# Reading a nanobody interface on molybdopterin biosynthesis protein CB

The starting design is a nanobody that lays its CDR3 and nearby framework against a helix of molybdopterin biosynthesis protein CB from Corynebacterium.

Target sequence: MTTKLTGAVVVVSDRIVSGERGDQAGPIARELLSAAGVDVREVIVVPEGIDAVAARLRAALVDGVRVIVTVGGTGVGPRNQTPEATAPLLSIQLTGVATQILLEGLESSAQAGLSRGLVGLTGREAGASLIVNAPGSQGGVRDTLGVLCPLLPHIFERLGRD

Starting nanobody: EVQLVESGGGLVQPGGSLRLSCAASGFTFSDHAMSWVRQAPGKGLEWIGRIDTDGYASYNPSLKSLVTISRDNSKNTLYLQMNSLRAEDTATYYCATVILDDPYQVTVYWGQGTTVTVSS

Predicted complex (target, then binder):
């Protein structure tokens, strides 16, 4: 019997919160994670800024969510602070995976190089959580999760071993 | 106001057992899942486990054989039973709950923590 990894999608966007835009990228992230066997418990929208994003990430962690995908807030704008909210929660970063995501994105757009998204783990124990920052665009989410999802079994199989 | 107060920490020898309590007030305890987390000195937060409103508990796989979470809704109290304690279990232990303030904001409430030291 296989226990699914639990997941959450945290959409970071002032414009979605204000109602100026609908959330198109969050449902794509949910769909791709679910297709990879992740039990996505929620898709949550939060405003930009380090405090709101960090609070939502910590809430997912205290609930024991294993795979947390943020969508948005990875650019250079003054309120784009998702990586800064994420970094203090990470014990290690998976910079090779981040590079794979960048390379995938560059096949479609040079603007992929502007993303500051992080990929990392909160620890090395079997119960650690993975946090992945995806760009806010639909294409960015597809590039991110297209790389990440095949790697999920390999990442989680190795936690707590060695 | 939401308050969580942990108690029961202290010094214990390796192999020993300890039961921690978390007294909750300021919200409807029976309507909320509760979690235990810990933080060893100089380390990040480590999730221990979560118990839902029906009493079903899920655990950090690396700790599952060592810990048991229970709740008593009539006393608004959350418990953590720890057995076979090891030096690496030395940490400050916190109970926590997540409460929605509005559709776009959450608050994570935790207590002050109770310190467990495992040393001979």
């Amino acid at each position: 019997m296989t226990t699914k990894l639990t997941g959450a999608v945290v959409v970071v966007s002032d414009r979605i919160v204000s109602g100026e835009r609908g959330d198109q990228a969050g449902p794509i992230a949910r769909e791709l994670l679910s297709a990879a066997g992740v039990d996505v418990r929620e898709v949550i929208v939060v405003p930009e800024g380090i405090d709101a994003v960090a609070a939502r990430l910590r809430a997912a962690l205290v609930d024991g969510v294993r795979v947390i995908v943020t969508v948005g807030g990875t650019g250079v704008g003054p309120r784009n602070q998702t990586p800064e909210a994420t970094a203090p929660l990470l014990s290690i970063q998976l910079t090779g995976v981040a590079t794979q995501i960048l390379l995938e994105g560059l096949e479609s757009s040079a603007q992929a190089g502007l993303s500051r998204g992080l990929v990392g783990l909160t620890g090395r124990e079997a119960g650690a959580s993975l946090i992945v920052n995806a760009p806010g665009s639909q294409g960015g989410v597809r590039d991110t999760l297209g790389v990440l999802c095949p790697l999920l079994p390999h990442i989680f199989e190795r936690l707590g071993r060695d | 106001e939401v308050q969580l107060v942990e108690s029961g920490g202290g010094l214990v020898q390796p192999g020993g057992s300890l039961r921690l309590s978390c007294a909750a007030s300021g919200f409807t305890f029976s309507d909320h899942a509760m979690s235990w987390v810990r933080q060893a000195p100089g380390k990040g937060l480590e999730w221990i486990g979560r118990i839902d409103t029906d009493g079903y508990a899920s655990y950090n796989p690396s700790l599952k054989s060592l810990v048991t979470i229970s709740r008593d809704n009539s006393k608004n109290t959350l418990y953590l039973q720890m057995n076979s304690l090891r030096a690496e279990d030395t940490a400050t232990y916190y109970c926590a709950t997540v409460i929605l303030d509005d559709p776009y904001q959450v608050t994570v409430y935790w207590g002050q923590g109770t310190t467990v030291t495992v040393s001979s």

Numbering runs sequentially along each chain and follows no antibody scheme. Target V62 sits among binder V37, W47, A96, V108 and W110, while binder S35 and W47 hydrogen-bond to its backbone. Binder V98 and V106 rest along the same helix, binder R50 forms a salt bridge with target D63, and binder Y104 reaches target V17.

Every structure here is modeled, and every verdict on binding is a prediction from that model, with nothing measured. Each round mutates the baseline, the best design so far.

## CDR3 along the target helix

Q: In round 1, what do the CDR3 mutations Y104E and V108L do together?

A: Predicted affinity decreases sharply. In the baseline, Y104 touches target V17 and V108 lies against target R58, A59 and V62, but the variant cannot be placed reliably. A charge beside a nonpolar residue or extra bulk against the helix could be responsible, and this pair cannot separate them.

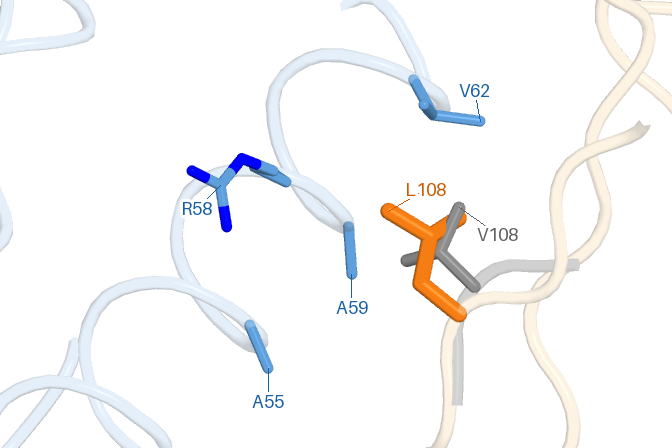
V108L near target A55, R58, A59 and V62, with the old side chain gray, the new one orange and target residues blue. Only one of the repeated predictions is pictured each time, with dashes for its possible hydrogen bonds; the text goes by what most predictions agree on, which may be fewer bonds.

Q: How does V98P, in CDR3, fare in round 2?

A: Predicted affinity increases, and P98 joins the baseline. Valine touches only target A59, whereas proline also reaches V62. Binder V106 gains contact with target A59, though binder V37 and W47 lose their packing against V62. Proline's rigid ring may hold the loop in a shape that suits the helix.

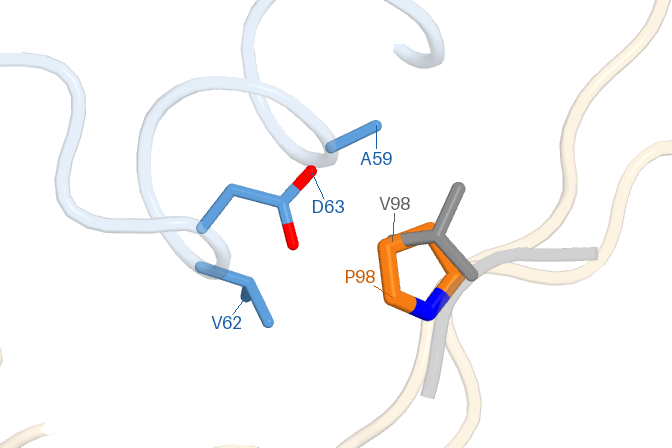
V98P beside target A59, V62 and D63.

Q: Round 3 combines P98V with V108I. What follows?

A: Predicted affinity is essentially unchanged, so the baseline stays. Both positions keep their target partners, and binder P61 picks up target R66. Since P98V alone would restore the starting design, isoleucine's small addition of nonpolar bulk may compensate for the missing proline.

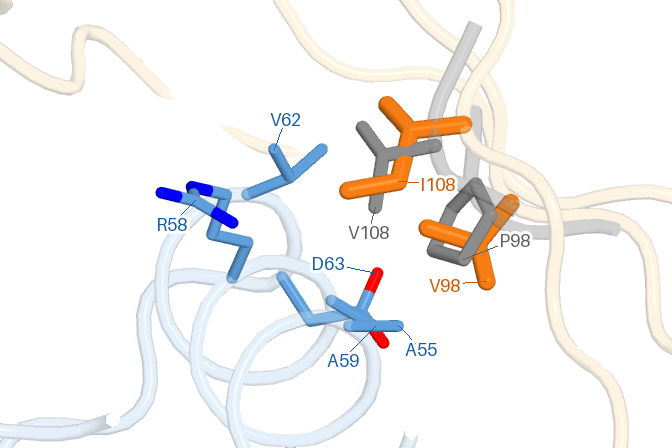
V108I and P98V with target A55, R58, A59, V62 and D63.

## CDR2 and the base of CDR3

Q: What does S58D, in CDR2, do in round 4?

A: The variant is superior by the score and becomes the baseline. Serine has no lasting partner, while aspartate forms a salt bridge with target R41. Binder R50 also lies near that arginine, so the added negative charge may ease the repulsion between them.

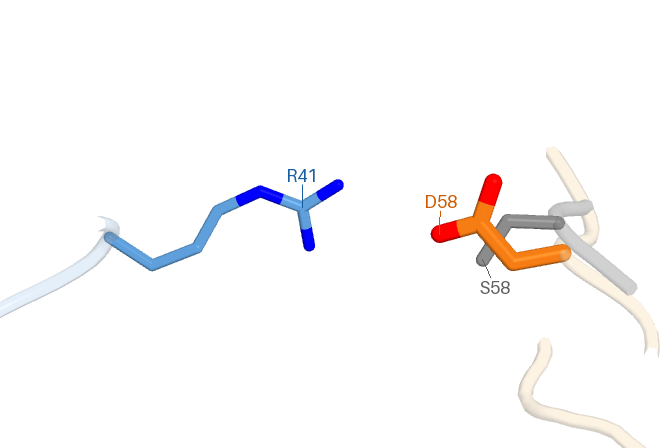
S58D with target R41.

Q: Round 5 makes P98V alone. How does it compare?

A: Predicted affinity is much lower. Valine keeps target A59 but loses V62. The close approach of like charges between binder R50 and target R41 also disappears, yet any relief from that is apparently outweighed by a poorer fit on the helix.

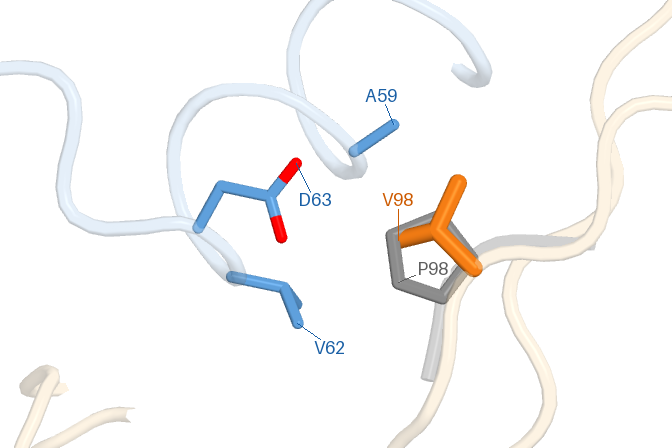
P98V next to target A59, V62 and D63.

Q: In round 6, D54E lengthens an acidic side chain in CDR2. What is the effect?

A: Predicted affinity stays about level, and the baseline keeps D54. Neither residue holds a steady contact with the target, and the charge is the same, so the extra carbon probably has little to act on.

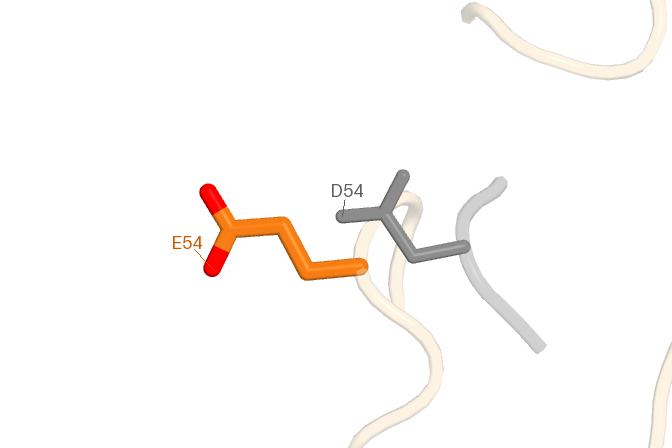
D54E, with no target residue close enough to draw.

## The pocket around target V62

Q: Round 7 puts an aromatic ring in CDR3 with V108F. How does that go?

A: The variant is far inferior by the score. Valine fits against target R58, A59 and V62, whereas phenylalanine yields no dependable binding arrangement. Both are hydrophobic, which points to size or shape as the likely problem.

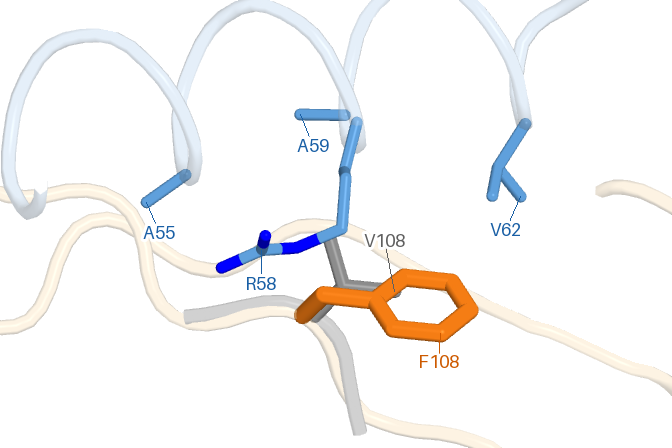
V108F with target A55, R58, A59 and V62.

Q: What comes of S35I in CDR1 with R50N in CDR2, in round 8?

A: Predicted affinity decreases steeply. The baseline uses S35 to hydrogen-bond to the backbone of target V62 and R50 to pair with target D63. The variant's placement is uncertain, but isoleucine has no hydroxyl and asparagine no charge, so either loss could matter.

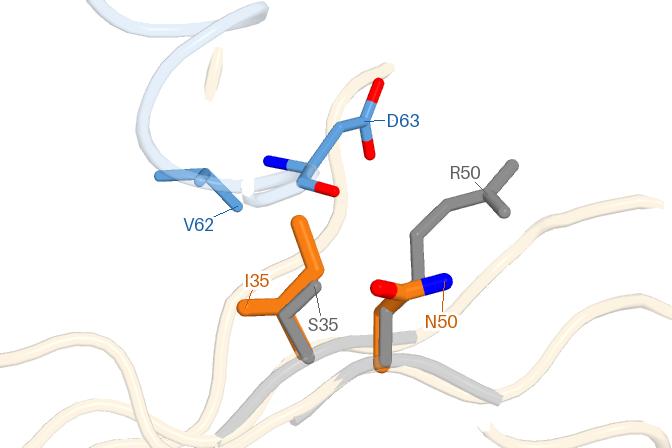
S35I and R50N laid onto the earlier design's pose, with target V62 and D63.

Q: In round 9, A96S adds a hydroxyl at the start of CDR3. What happens?

A: Predicted affinity is far lower. Alanine's methyl group touches target V62, and with serine the model finds no convincing complex. A plausible reason is the cost of burying a polar group against a nonpolar side chain.

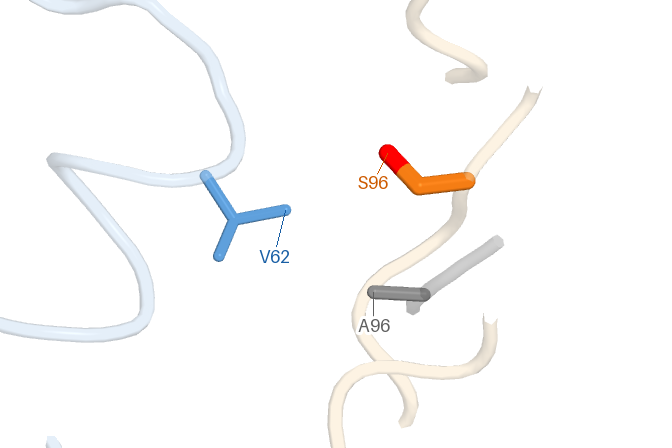
A96S beside target V62.

Q: And V108W, in round 10?

A: This mutation is inferior by the score, by a wide margin. The largest side chain replaces a valine nestled against target R58, A59 and V62, and no trustworthy pose emerges. As with phenylalanine, the ring probably needs more room than the helix leaves.

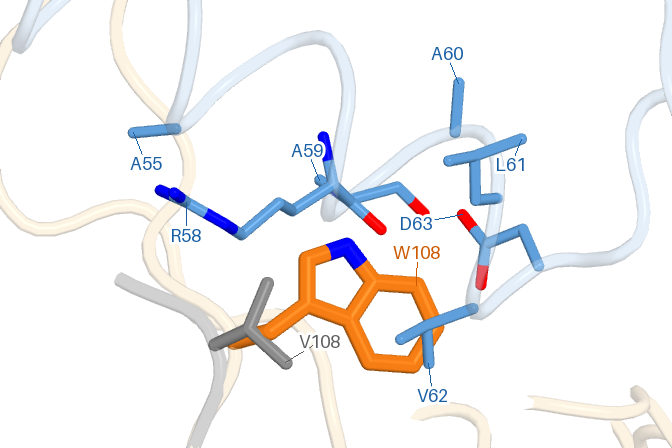
V108W laid onto the earlier design's pose, with target A55, R58, A59, V62 and their neighbors.

## The CDR2 and CDR3 loops

Q: Round 11 pairs Y56D in CDR2 with D102T in CDR3. What is the result?

A: Predicted affinity is higher, and both mutations enter the baseline. Neither position touches the target consistently, before or after, although binder P61 gains contact with target A126. The contacts do not really explain the gain, and neither mutation can be credited alone.

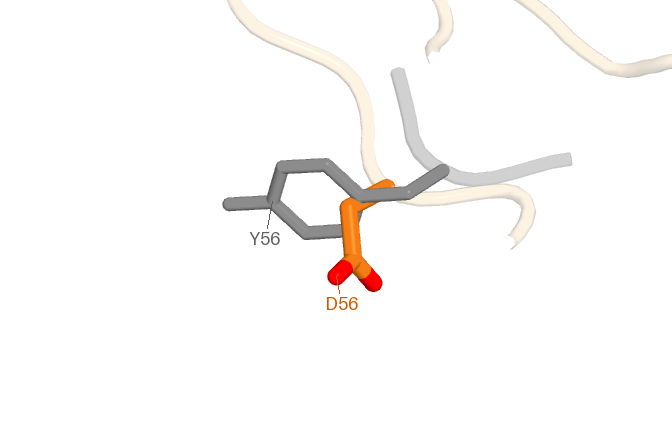
Y56D, with no target residue near enough to show.

Q: What does P98V do on this baseline, in round 12?

A: Predicted affinity decreases. Proline now meets target A59, V62 and D63, while valine meets only A59. Binder P61 loses target A126 and binder V106 loses target A59, suggesting a wider shift in fit. Binder E46 moves away from the like-charged target E125, seemingly without making up the difference.

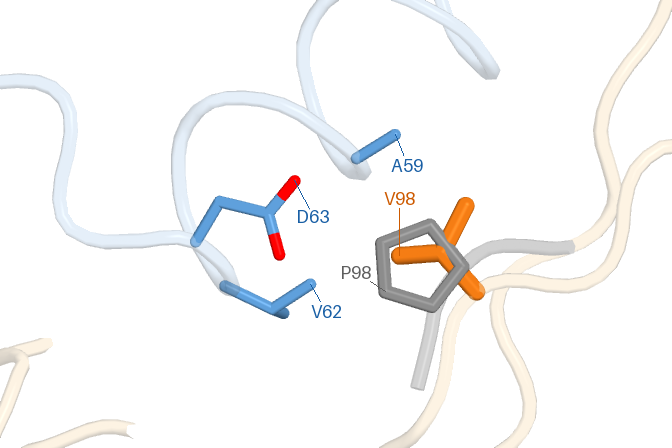
P98V with target A59, V62 and D63.

## CDR1, CDR2 and CDR3 on the binding face

Q: Round 13 places an acid in CDR1 with S35E. How does it rank?

A: It is far inferior by the score. Serine touches target V62 and bonds to its backbone, while the glutamate variant has no well-defined pose. Glutamate is longer and, when charged, cannot donate a hydrogen bond, so it probably suits neither the space nor the partner.

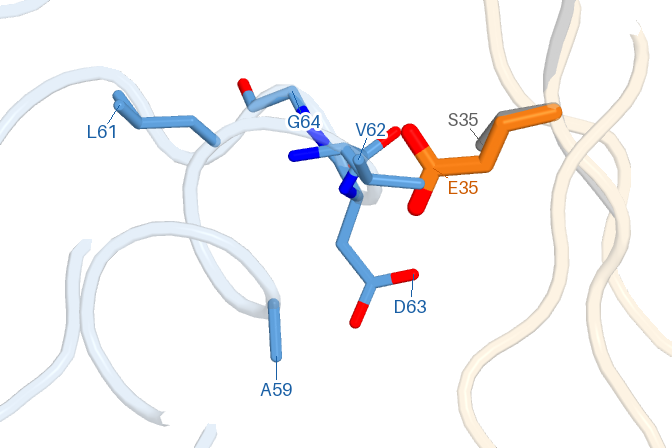
S35E laid onto the earlier design's pose, with target A59, L61, V62, D63 and G64.

Q: What about Y104K, in CDR3, in round 14?

A: Predicted affinity is lower. Tyrosine spans target V17 and V45 in this baseline, and lysine retains only V17. Its slender, flexible chain likely covers this nonpolar patch less well than a broad ring does.

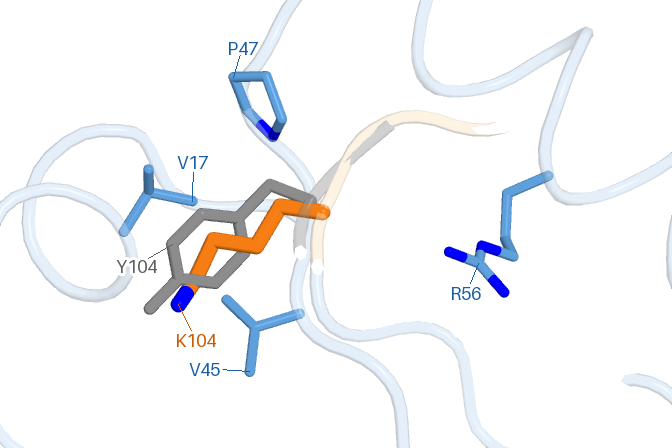
Y104K with target V17, V45, P47 and R56.

Q: In round 15, what does the hydrophobic mutation S35L bring?

A: Predicted affinity decreases greatly. Leucine lacks the hydroxyl that serine offers the backbone of target V62, and the variant cannot be positioned with confidence. Together with the glutamate result, this suggests that the site needs a small hydrogen-bonding residue.

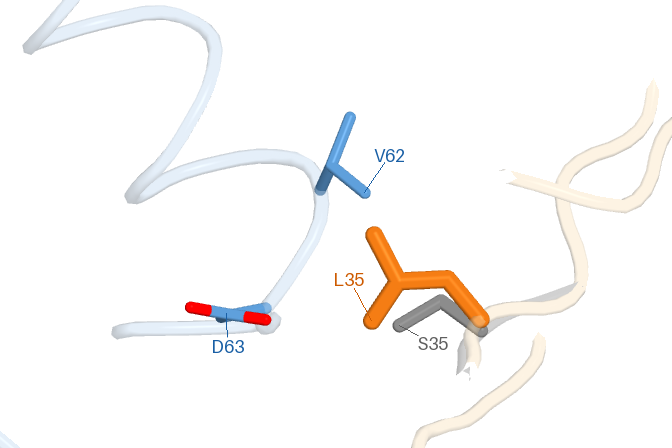
S35L laid onto the earlier design's pose, with target V62 and D63.

Q: Round 16 introduces two aromatics, R50Y and V108W. How do they fare?

A: Predicted affinity is much lower. The baseline has R50 paired with target D63 and V108 against target A59 and V62, and the variant's contacts cannot be read reliably. V108W causes a large drop alone in round 10, so this says little about tyrosine, even though it cannot form the salt bridge.

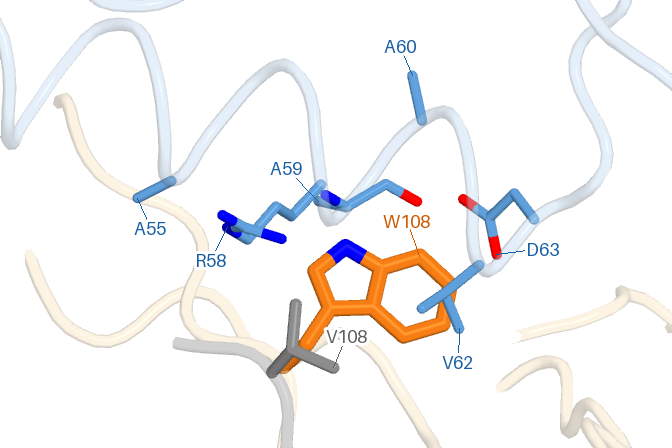
V108W laid onto the earlier design's pose, with target A55, R58, A59, A60, V62 and D63.

Q: What do P98V and Q105E, both in CDR3, do in round 17?

A: The variant is far inferior by the score. Valine again keeps target A59 and gives up V62 and D63, while binder P61 and V106 lose target A126 and A59, respectively. The drop exceeds that in round 12, hinting that Q105E adds a cost. Contacts do not explain that part, since neither residue at 105 has a steady partner.

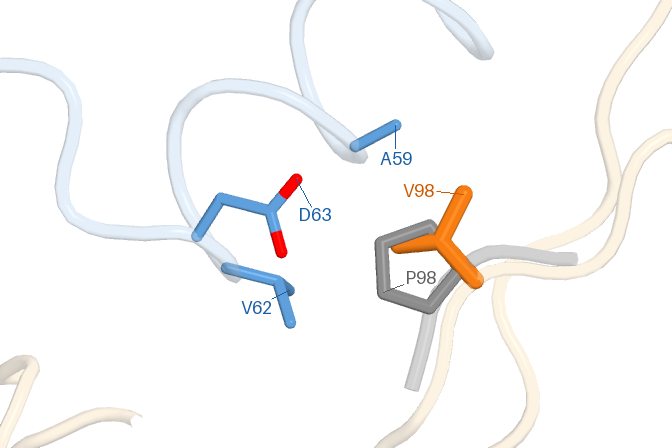
P98V alongside target A59, V62 and D63.

## The whole interface

The best design is the baseline from round 11, carrying Y56D, S58D, V98P and D102T. Its modeled interface is confident, and its predicted affinity is far higher than the starting design's.

Final nanobody: EVQLVESGGGLVQPGGSLRLSCAASGFTFSDHAMSWVRQAPGKGLEWIGRIDTDGDADYNPSLKSLVTISRDNSKNTLYLQMNSLRAEDTATYYCATPILDTPYQVTVYWGQGTTVTVSS

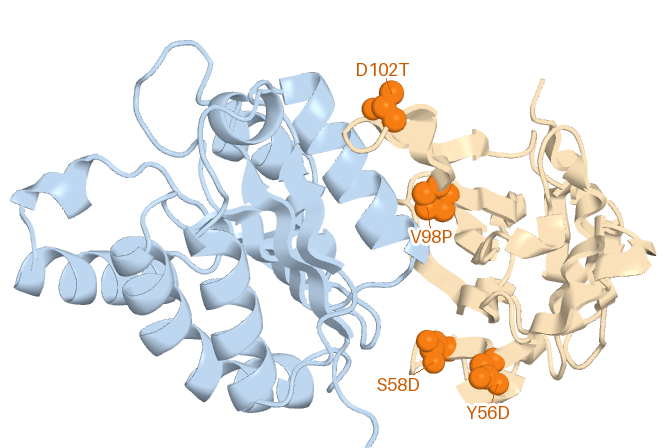
The final complex, with the target pale blue, the binder pale orange and side chains that differ from the start as orange spheres.

## What this target wants from a binder

The predictions favor a close, mostly nonpolar fit around target A59 and V62. On the binder, that means alanine at 96, proline at 98 and valine at 108, where isoleucine also appears acceptable, with V106 and W110 alongside. A small serine at 35 joins W47 in bonding to the target backbone, and tyrosine at 104 covers target V17 and V45.

Around this core, the predictions favor complementary charge. Binder R50 pairs with target D63, though it is never mutated alone. Aspartate is preferred to serine at binder position 58, although its salt bridge to target R41 is not among the final model's steady contacts. Binder D56 and T102 are supported only as a pair.

The changes to avoid in the binder, by these predictions, are aromatic rings at 108, larger side chains at 35, a hydroxyl at 96, lysine at 104 and an uncompensated return to valine at 98.